Substitutions in a minibinder against a YCII-related protein

A protein surface that mixes glutamates and glutamines with methionine and aromatic rings poses a chemical problem: a binder must cover the greasy parts without leaving the polar groups stripped of water and short of partners. The target here, a YCII-related domain-containing protein from Micrococcaceae, presents such a surface to a helical minibinder of 67 residues. Nothing is measured in a lab: structures and outcomes alike are computed.

Target sequence: MPQFMISVWHAPGIQQRPTGPYGSEEEMQAAFQAVGEFNEQLQAEGAWVFACGLDAPELASVVDGRREEPRVTQGPLAKSMESMGGFWIVEASGPEQAREIATRASRACGQRVELRPLQG

Starting binder: SRERRRFLLKRFLEFVEKMKREGKDPKRVRLYSRRYMGPYAARILDREDMTFEEIIEALKREIRRLQ

Predicted complex (target, then binder):
């Protein structure tokens, strides 16, 4: 069955805030609850593969091992750009079902999401 | 950070206490835990049969550890 990544992206600084992209603790808590329920729905439908949040981009590092001496620099690959904050890997029968799942994901987390097919 | 992790754990503790007051099934706590604790939720919620009391005590212990 085809697999898709559904990912949430944030502007610089967003993940450093106590409530992340949300305007209040109440809004954050409601979104966390909605995501939990959405994840349960995905599992019941047989569409769940994996999901995970990522730490803030300042905890990332860029690792370049293309040369004999590897180079490691602090921070995200693309500076001053949006960075991935979290993602789902889901199974869907095709693009139409995948878009339906991504719509539910977007509504649950209250954020825009990127839907991208895995290479298959 | 340690401070943000402690903040999120306190919010999760509040949510779990609310679930207990509402008479929810403690097994449902796991549905929400990854948003607050990420992949490390399994270290705190290490049994499927945990009671609310056991979950709450585990969360309080971790919050104290991060002080």
């Amino acid at each position: 069955m085809p697999q898709f990544m559904i990912s949430v992206w944030h502007a610089p600084g967003i993940q450093q805030r106590p409530t992340g992209p949300y305007g209040s603790e109440e809004e954050m808590q409601a979104a966390f609850q909605a995501v939990g329920e959405f994840n349960e729905q995905l599992q019941a439908e047989g569409a769940w593969v994996f999901a995970c949040g990522l730490d803030a981009p300042e905890l990332a590092s860029v690792v370049d091992g293309r040369r004999e001496e590897p180079r490691v620099t602090q921070g995200p690959l693309a500076k001053s750009m949006e960075s991935m904050g979290g993602f789902w890997i889901v199974e869907a029968s095709g693009p139409e079902q995948a878009r339906e799942i991504a719509t539910r994901a977007s509504r649950a987390c209250g954020q825009r999401v990127e839907l991208r097919p895995l290479q298959g | 950070s340690r401070e943000r992790r402690r903040f999120l754990l306190k919010r999760f503790l509040e949510f779990v206490e609310k679930m207990k007051r509402e008479g929810k099934d403690p097994k449902r706590v796991r549905l929400y835990s990854r948003r607050y604790m990420g992949p490390y939720a399994a270290r705190i919620l290490d049994r499927e049969d945990m009671t609310f009391e056991e979950i709450i005590e585990a969360l309080k212990r971790e919050i104290r550890r991060l002080q």

Each trial alters the baseline, meaning the best design so far. The first baseline is the starting binder, which has no reliably predicted position on the target. Residues belong to the binder unless marked as the target's.

Trial 1 makes R11M, in the first helix, and its predicted effect on binding is null. Trading a positive charge for a flexible hydrophobic chain leaves the binder's placement just as uncertain, and the baseline stays.

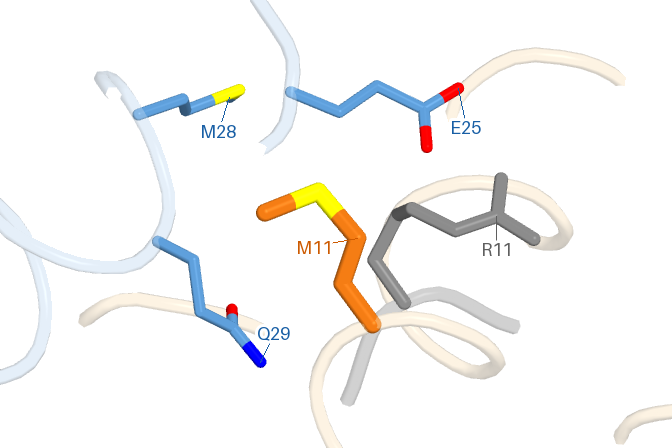
R11M near target E25, M28 and Q29, with the old side chain gray, the new one orange and target residues blue. Only one of the repeated predictions is pictured each time, with dashes for its possible hydrogen bonds; the discussion ignores those that don't recur across predictions.

Trial 2 makes R34V, in the second helix, and one would expect this variant to bind about as tightly as the baseline. The valine rests against target A51, but this small hydrophobic contact brings no evident advantage and is not kept.

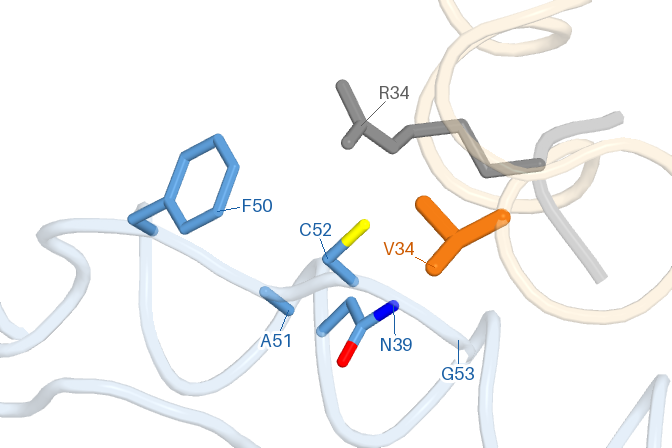
R34V near target N39, F50, A51, C52 and G53.

For R11M+R35A, trial 3, predicted binding is higher. M11 now lies against target M28 and Q29, with a backbone hydrogen bond to the latter, and A35 in the second helix sits on target F32. Since R11M alone changes little, R35A appears to make the difference, possibly with help from M11. A methyl group probably lets the helix approach the aromatic ring more closely than a long, charged arginine does. The pair joins the baseline.

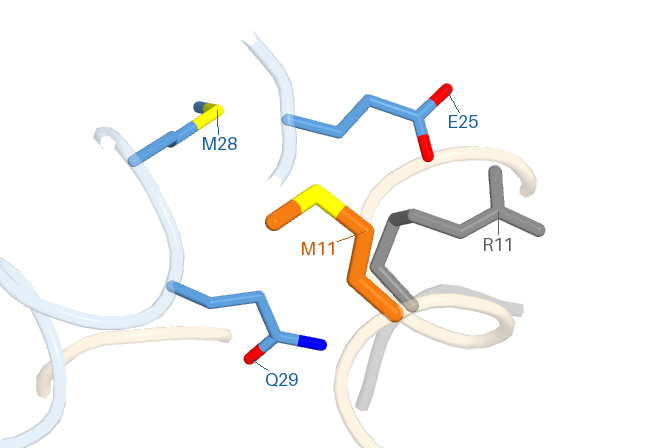
R11M near target E25, M28 and Q29.

Trial 4 makes F15I+L31N, and the predicted effect is strongly unfavorable. In the baseline, F15 in the first helix touches target Q33 and L31 in the second touches target E40; the variant has no dependable placement. Making L31 polar may spoil useful packing, but the two substitutions cannot be judged separately. Neither is kept.

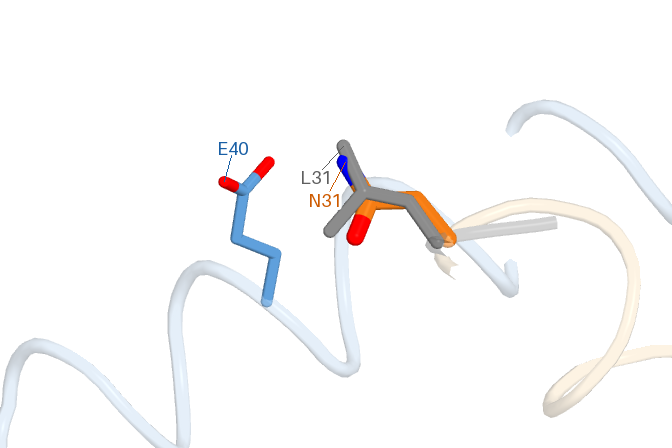
L31N near target E40, with the variant overlaid on the earlier design's pose.

Trial 5 makes F15T, and one would expect much tighter binding. Where phenylalanine only leans on target Q33, threonine keeps that contact and hydrogen bonds to target Q29 and Q33. A hydroxyl on a short side chain seems a better match for these amides than a large ring. Elsewhere, K24 gains a salt bridge to target E40, and L31 gains packing and a backbone hydrogen bond with target N39. E14 no longer sits near the like charge of target E25, while F7 loses touch with target P18 and Y32 with target Q33. F15T is carried forward.

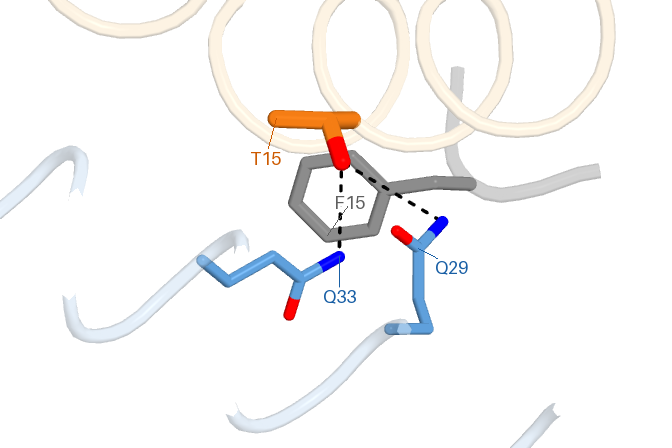
F15T near target Q29 and Q33.

For T15I+K18R, trial 6, predicted binding is much lower, and the binder's position becomes uncertain. Isoleucine branches like threonine but has no hydroxyl for the target's glutamines. K18, further along the first helix, only grazes target Q33, so T15I is the likelier cause, though it is not tested alone. The baseline stands.

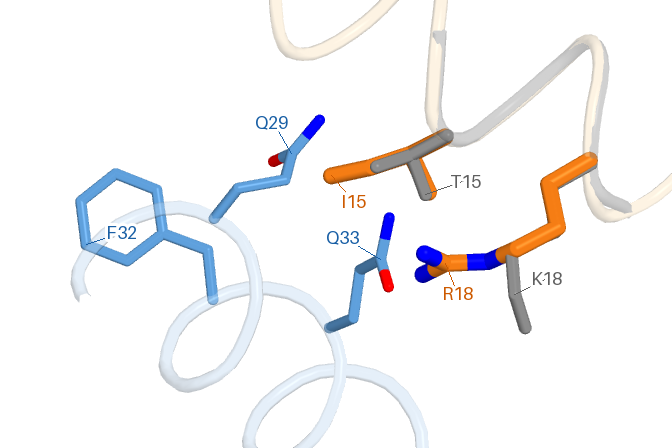
T15I+K18R near target Q29, F32 and Q33, overlaid on the earlier design's pose.

Trial 7 makes M11R+Y36A, with a strongly unfavorable predicted effect. No clear docking arrangement remains. Arginine returns a charge to the spot where M11 covers target M28 and Q29. Alanine removes a second-helix tyrosine that lies against target Q29 and F32 and hydrogen bonds to the glutamine. Either change could be responsible, and both are dropped.

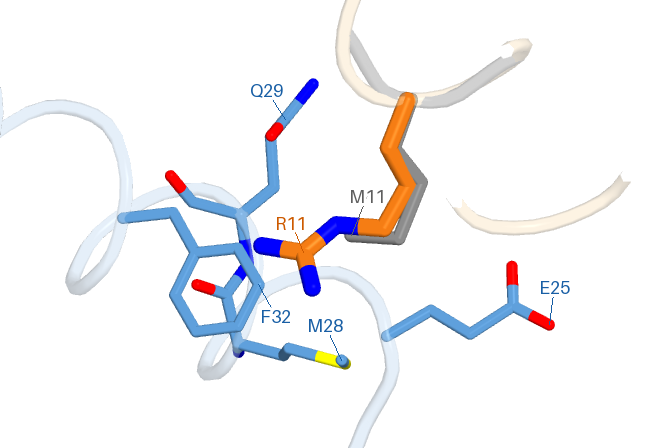
M11R near target E25, M28, Q29 and F32, overlaid on the earlier design's pose.

Trial 8 makes L8I+A35L, which one would expect to bind much more weakly. In the first helix, L8 only brushes target M28 and F32, whereas I8 presses on the ring. A35 sits on that same ring, but L35 instead meets target A51 and W88, with a hydrogen bond between its backbone and that of target G53. R4 gains bonds to the backbone of target Q15 and R17, while M11 and L31 lose their backbone hydrogen bonds. The larger leucine may push the binder into a poorer position, although L8I could contribute. The pair is discarded.

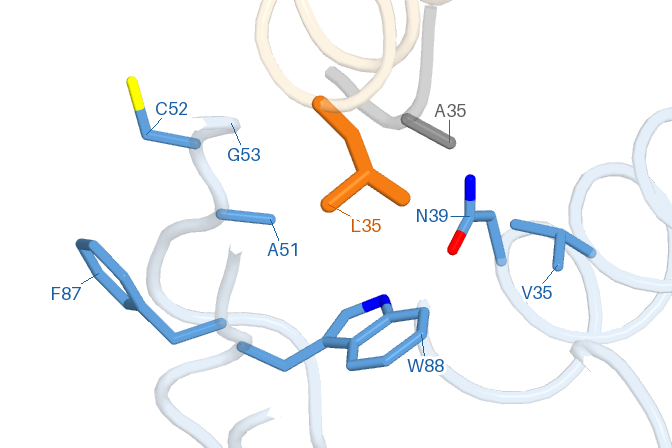
A35L near target V35, A51, G53 and W88, with the old binder overlaid on the new pose.

For Y36Q, trial 9, predicted binding is much lower, and the binder cannot be placed reliably. Glutamine can form hydrogen bonds, but it lacks the broad ring that tyrosine lays against target Q29 and F32. Polarity alone seems insufficient here, and Y36 stays.

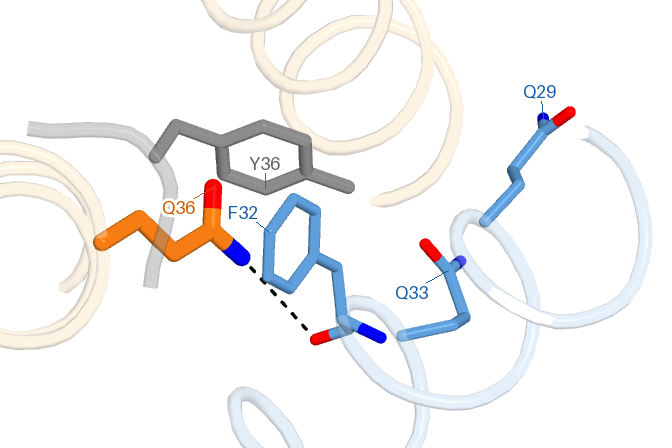
Y36Q near target Q29, F32 and Q33.

Trial 10 makes F7Y, in the first helix, and the predicted effect is essentially null. The ring still covers target E25 and M28, and its new hydroxyl bonds to the glutamate. M11 also reaches target E25, but the negative E14 comes close to it too, perhaps offsetting those gains. The baseline keeps F7.

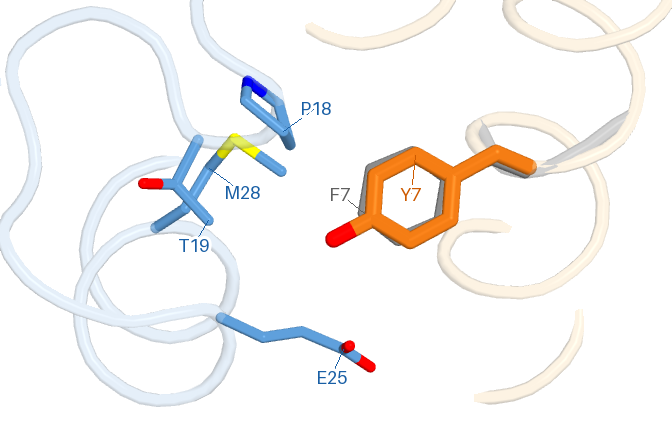
F7Y near target P18, T19, E25 and M28.

Trial 11 makes Y36S, and one would expect much weaker binding. The variant has no settled position and is set aside. Serine retains a hydroxyl but is probably too short to reach target Q29 or cover target F32, which again suggests a need for tyrosine's size and shape.

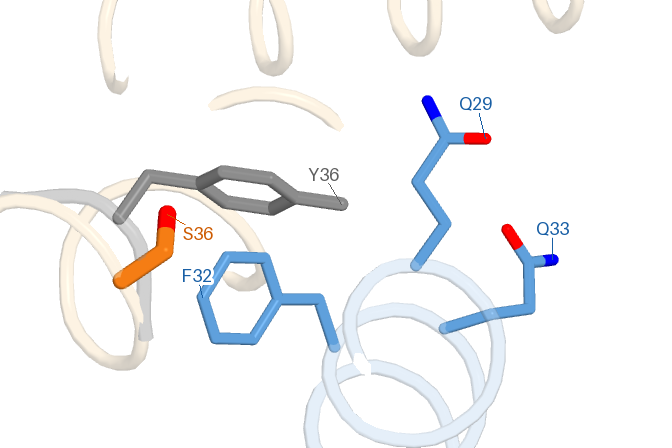
Y36S near target Q29, F32 and Q33.

For T15Q, trial 12, predicted binding is much lower. Glutamine still touches target Q33, but the hydrogen bonds to target Q29 and Q33 disappear. Its polar group sits farther from the helix and presumably overshoots the partners that threonine reaches. T15 stays.

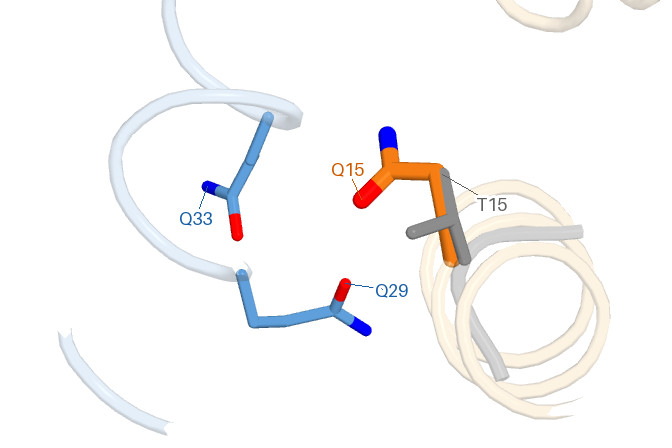
T15Q near target Q29 and Q33.

Trial 13 makes F7R+Y36A, and the predicted effect is strongly unfavorable. The rings covering target E25, M28, Q29 and F32 are gone, and so is any trustworthy placement. The other substitutions at position 36 suggest that losing tyrosine could suffice, leaving the role of F7R unknown. Neither is kept.

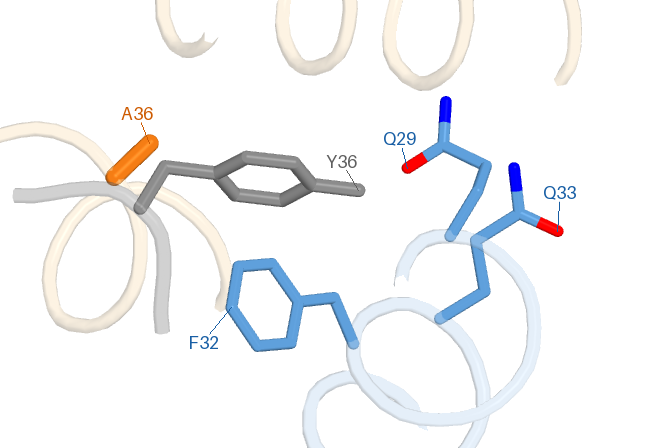
Y36A near target Q29, F32 and Q33, overlaid on the earlier design's pose.

Trial 14 makes M11N+R34A, which one would expect to bind about as tightly as the baseline. Asparagine preserves methionine's contacts and adds hydrogen bonds to target E25 and Q29. Position 34 trades packing on target W48 for target A51, and R4 loses its bond to the backbone of target P18. Gains and losses may cancel, especially as polar groups must shed water to pair up. The baseline is unchanged.

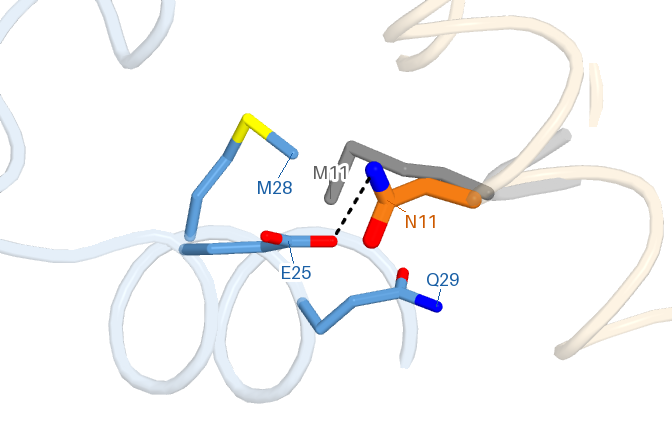
M11N near target E25, M28 and Q29.

For Y32E, trial 15, predicted binding is much lower. This second-helix tyrosine lies across target G36, E37 and E40 and hydrogen bonds to the last of them. Glutamate removes the ring and would bring a negative charge beside two others, plausibly explaining why the variant finds no definite position. Y32 is retained.

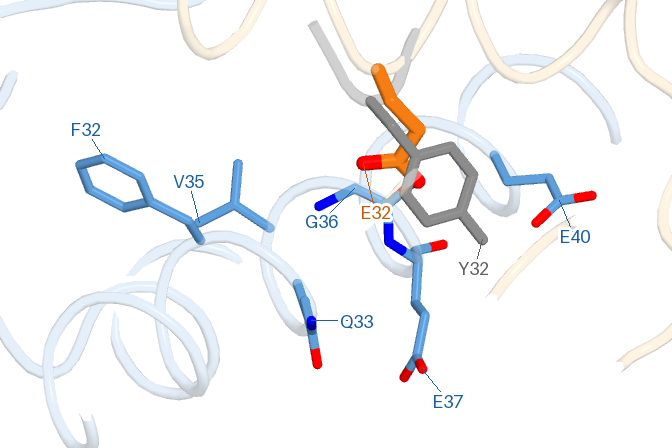
Y32E near target G36, E37 and E40, overlaid on the earlier design's pose.

Trial 16 makes R4F, with a strongly unfavorable predicted effect. From early in the first helix, arginine reaches a target loop, touching target P18 and hydrogen bonding to its backbone. A phenylalanine side chain cannot donate that bond, but trial 14 loses it with little net change, so arginine's reach or charge may also matter. The variant's placement is uncertain, and R4 stays.

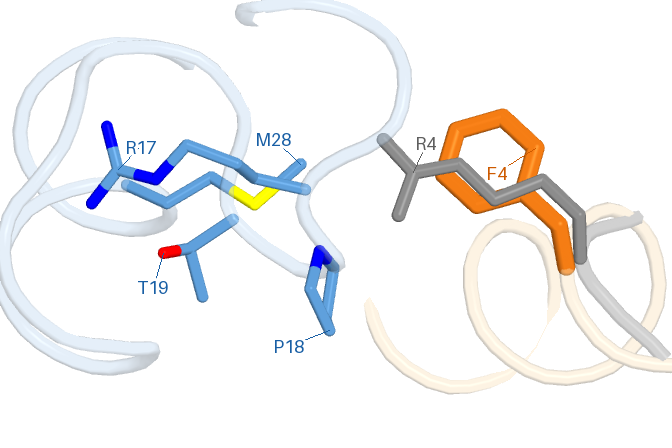
R4F near target R17, P18, T19 and M28, overlaid on the earlier design's pose.

Trial 17 makes R28L, in the second helix, and one would expect tighter binding. Both side chains rest against target E40, so the contacts do not explain the gain. Leucine may simply offer a less mobile surface to the glutamate's carbon chain. The substitution is kept.

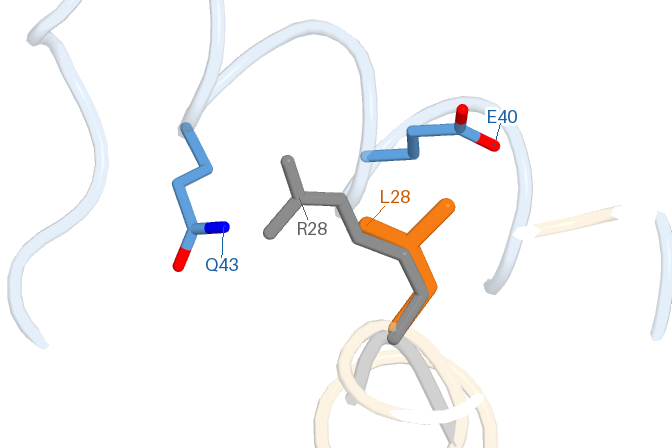
R28L near target E40 and Q43.

The best design overall carries R11M+F15T+R28L+R35A. It has a confidently modelled interface and is predicted to bind far better than the start.

Final binder: SRERRRFLLKMFLETVEKMKREGKDPKLVRLYSRAYMGPYAARILDREDMTFEEIIEALKREIRRLQ

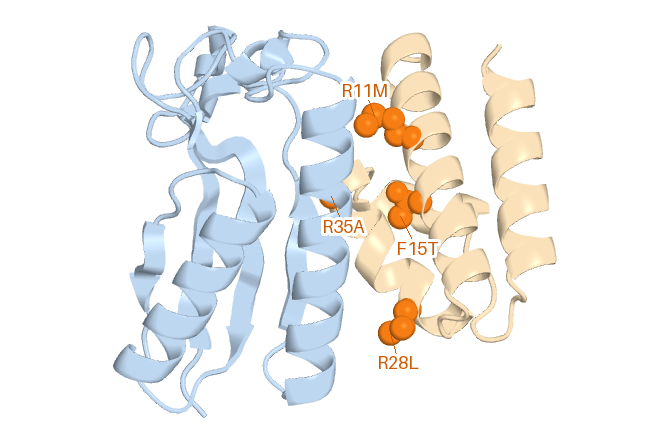
The final complex, with the target pale blue, the binder pale orange and side chains that differ from the start as orange spheres.

The predictions favor a binder that lays two helices along the target helix running from E25 to Q43. On the binder's first helix, they favor threonine at position 15, whose short reach suits target Q29 and Q33, and arginine at position 4, facing the target loop. Positions 7 and 11 cover target M28 and its neighbors with more latitude: phenylalanine or tyrosine serves at 7, and methionine or, at least alongside R34A, asparagine at 11.

On the second helix, the predictions favor a small alanine at position 35 against target F32, with tyrosines at 32 and 36 supplying both broad packing and hydrogen bonds. Leucine at 28 meets target E40, which also pairs with K24 in the binder's loop, and leucine at 31 lies against target N39, Q43 and W48. Position 34 appears tolerant. The predictions argue against larger side chains at 15, a negative charge at 32, loss of the ring at 36, phenylalanine at 4 and, less certainly, bulk at 35.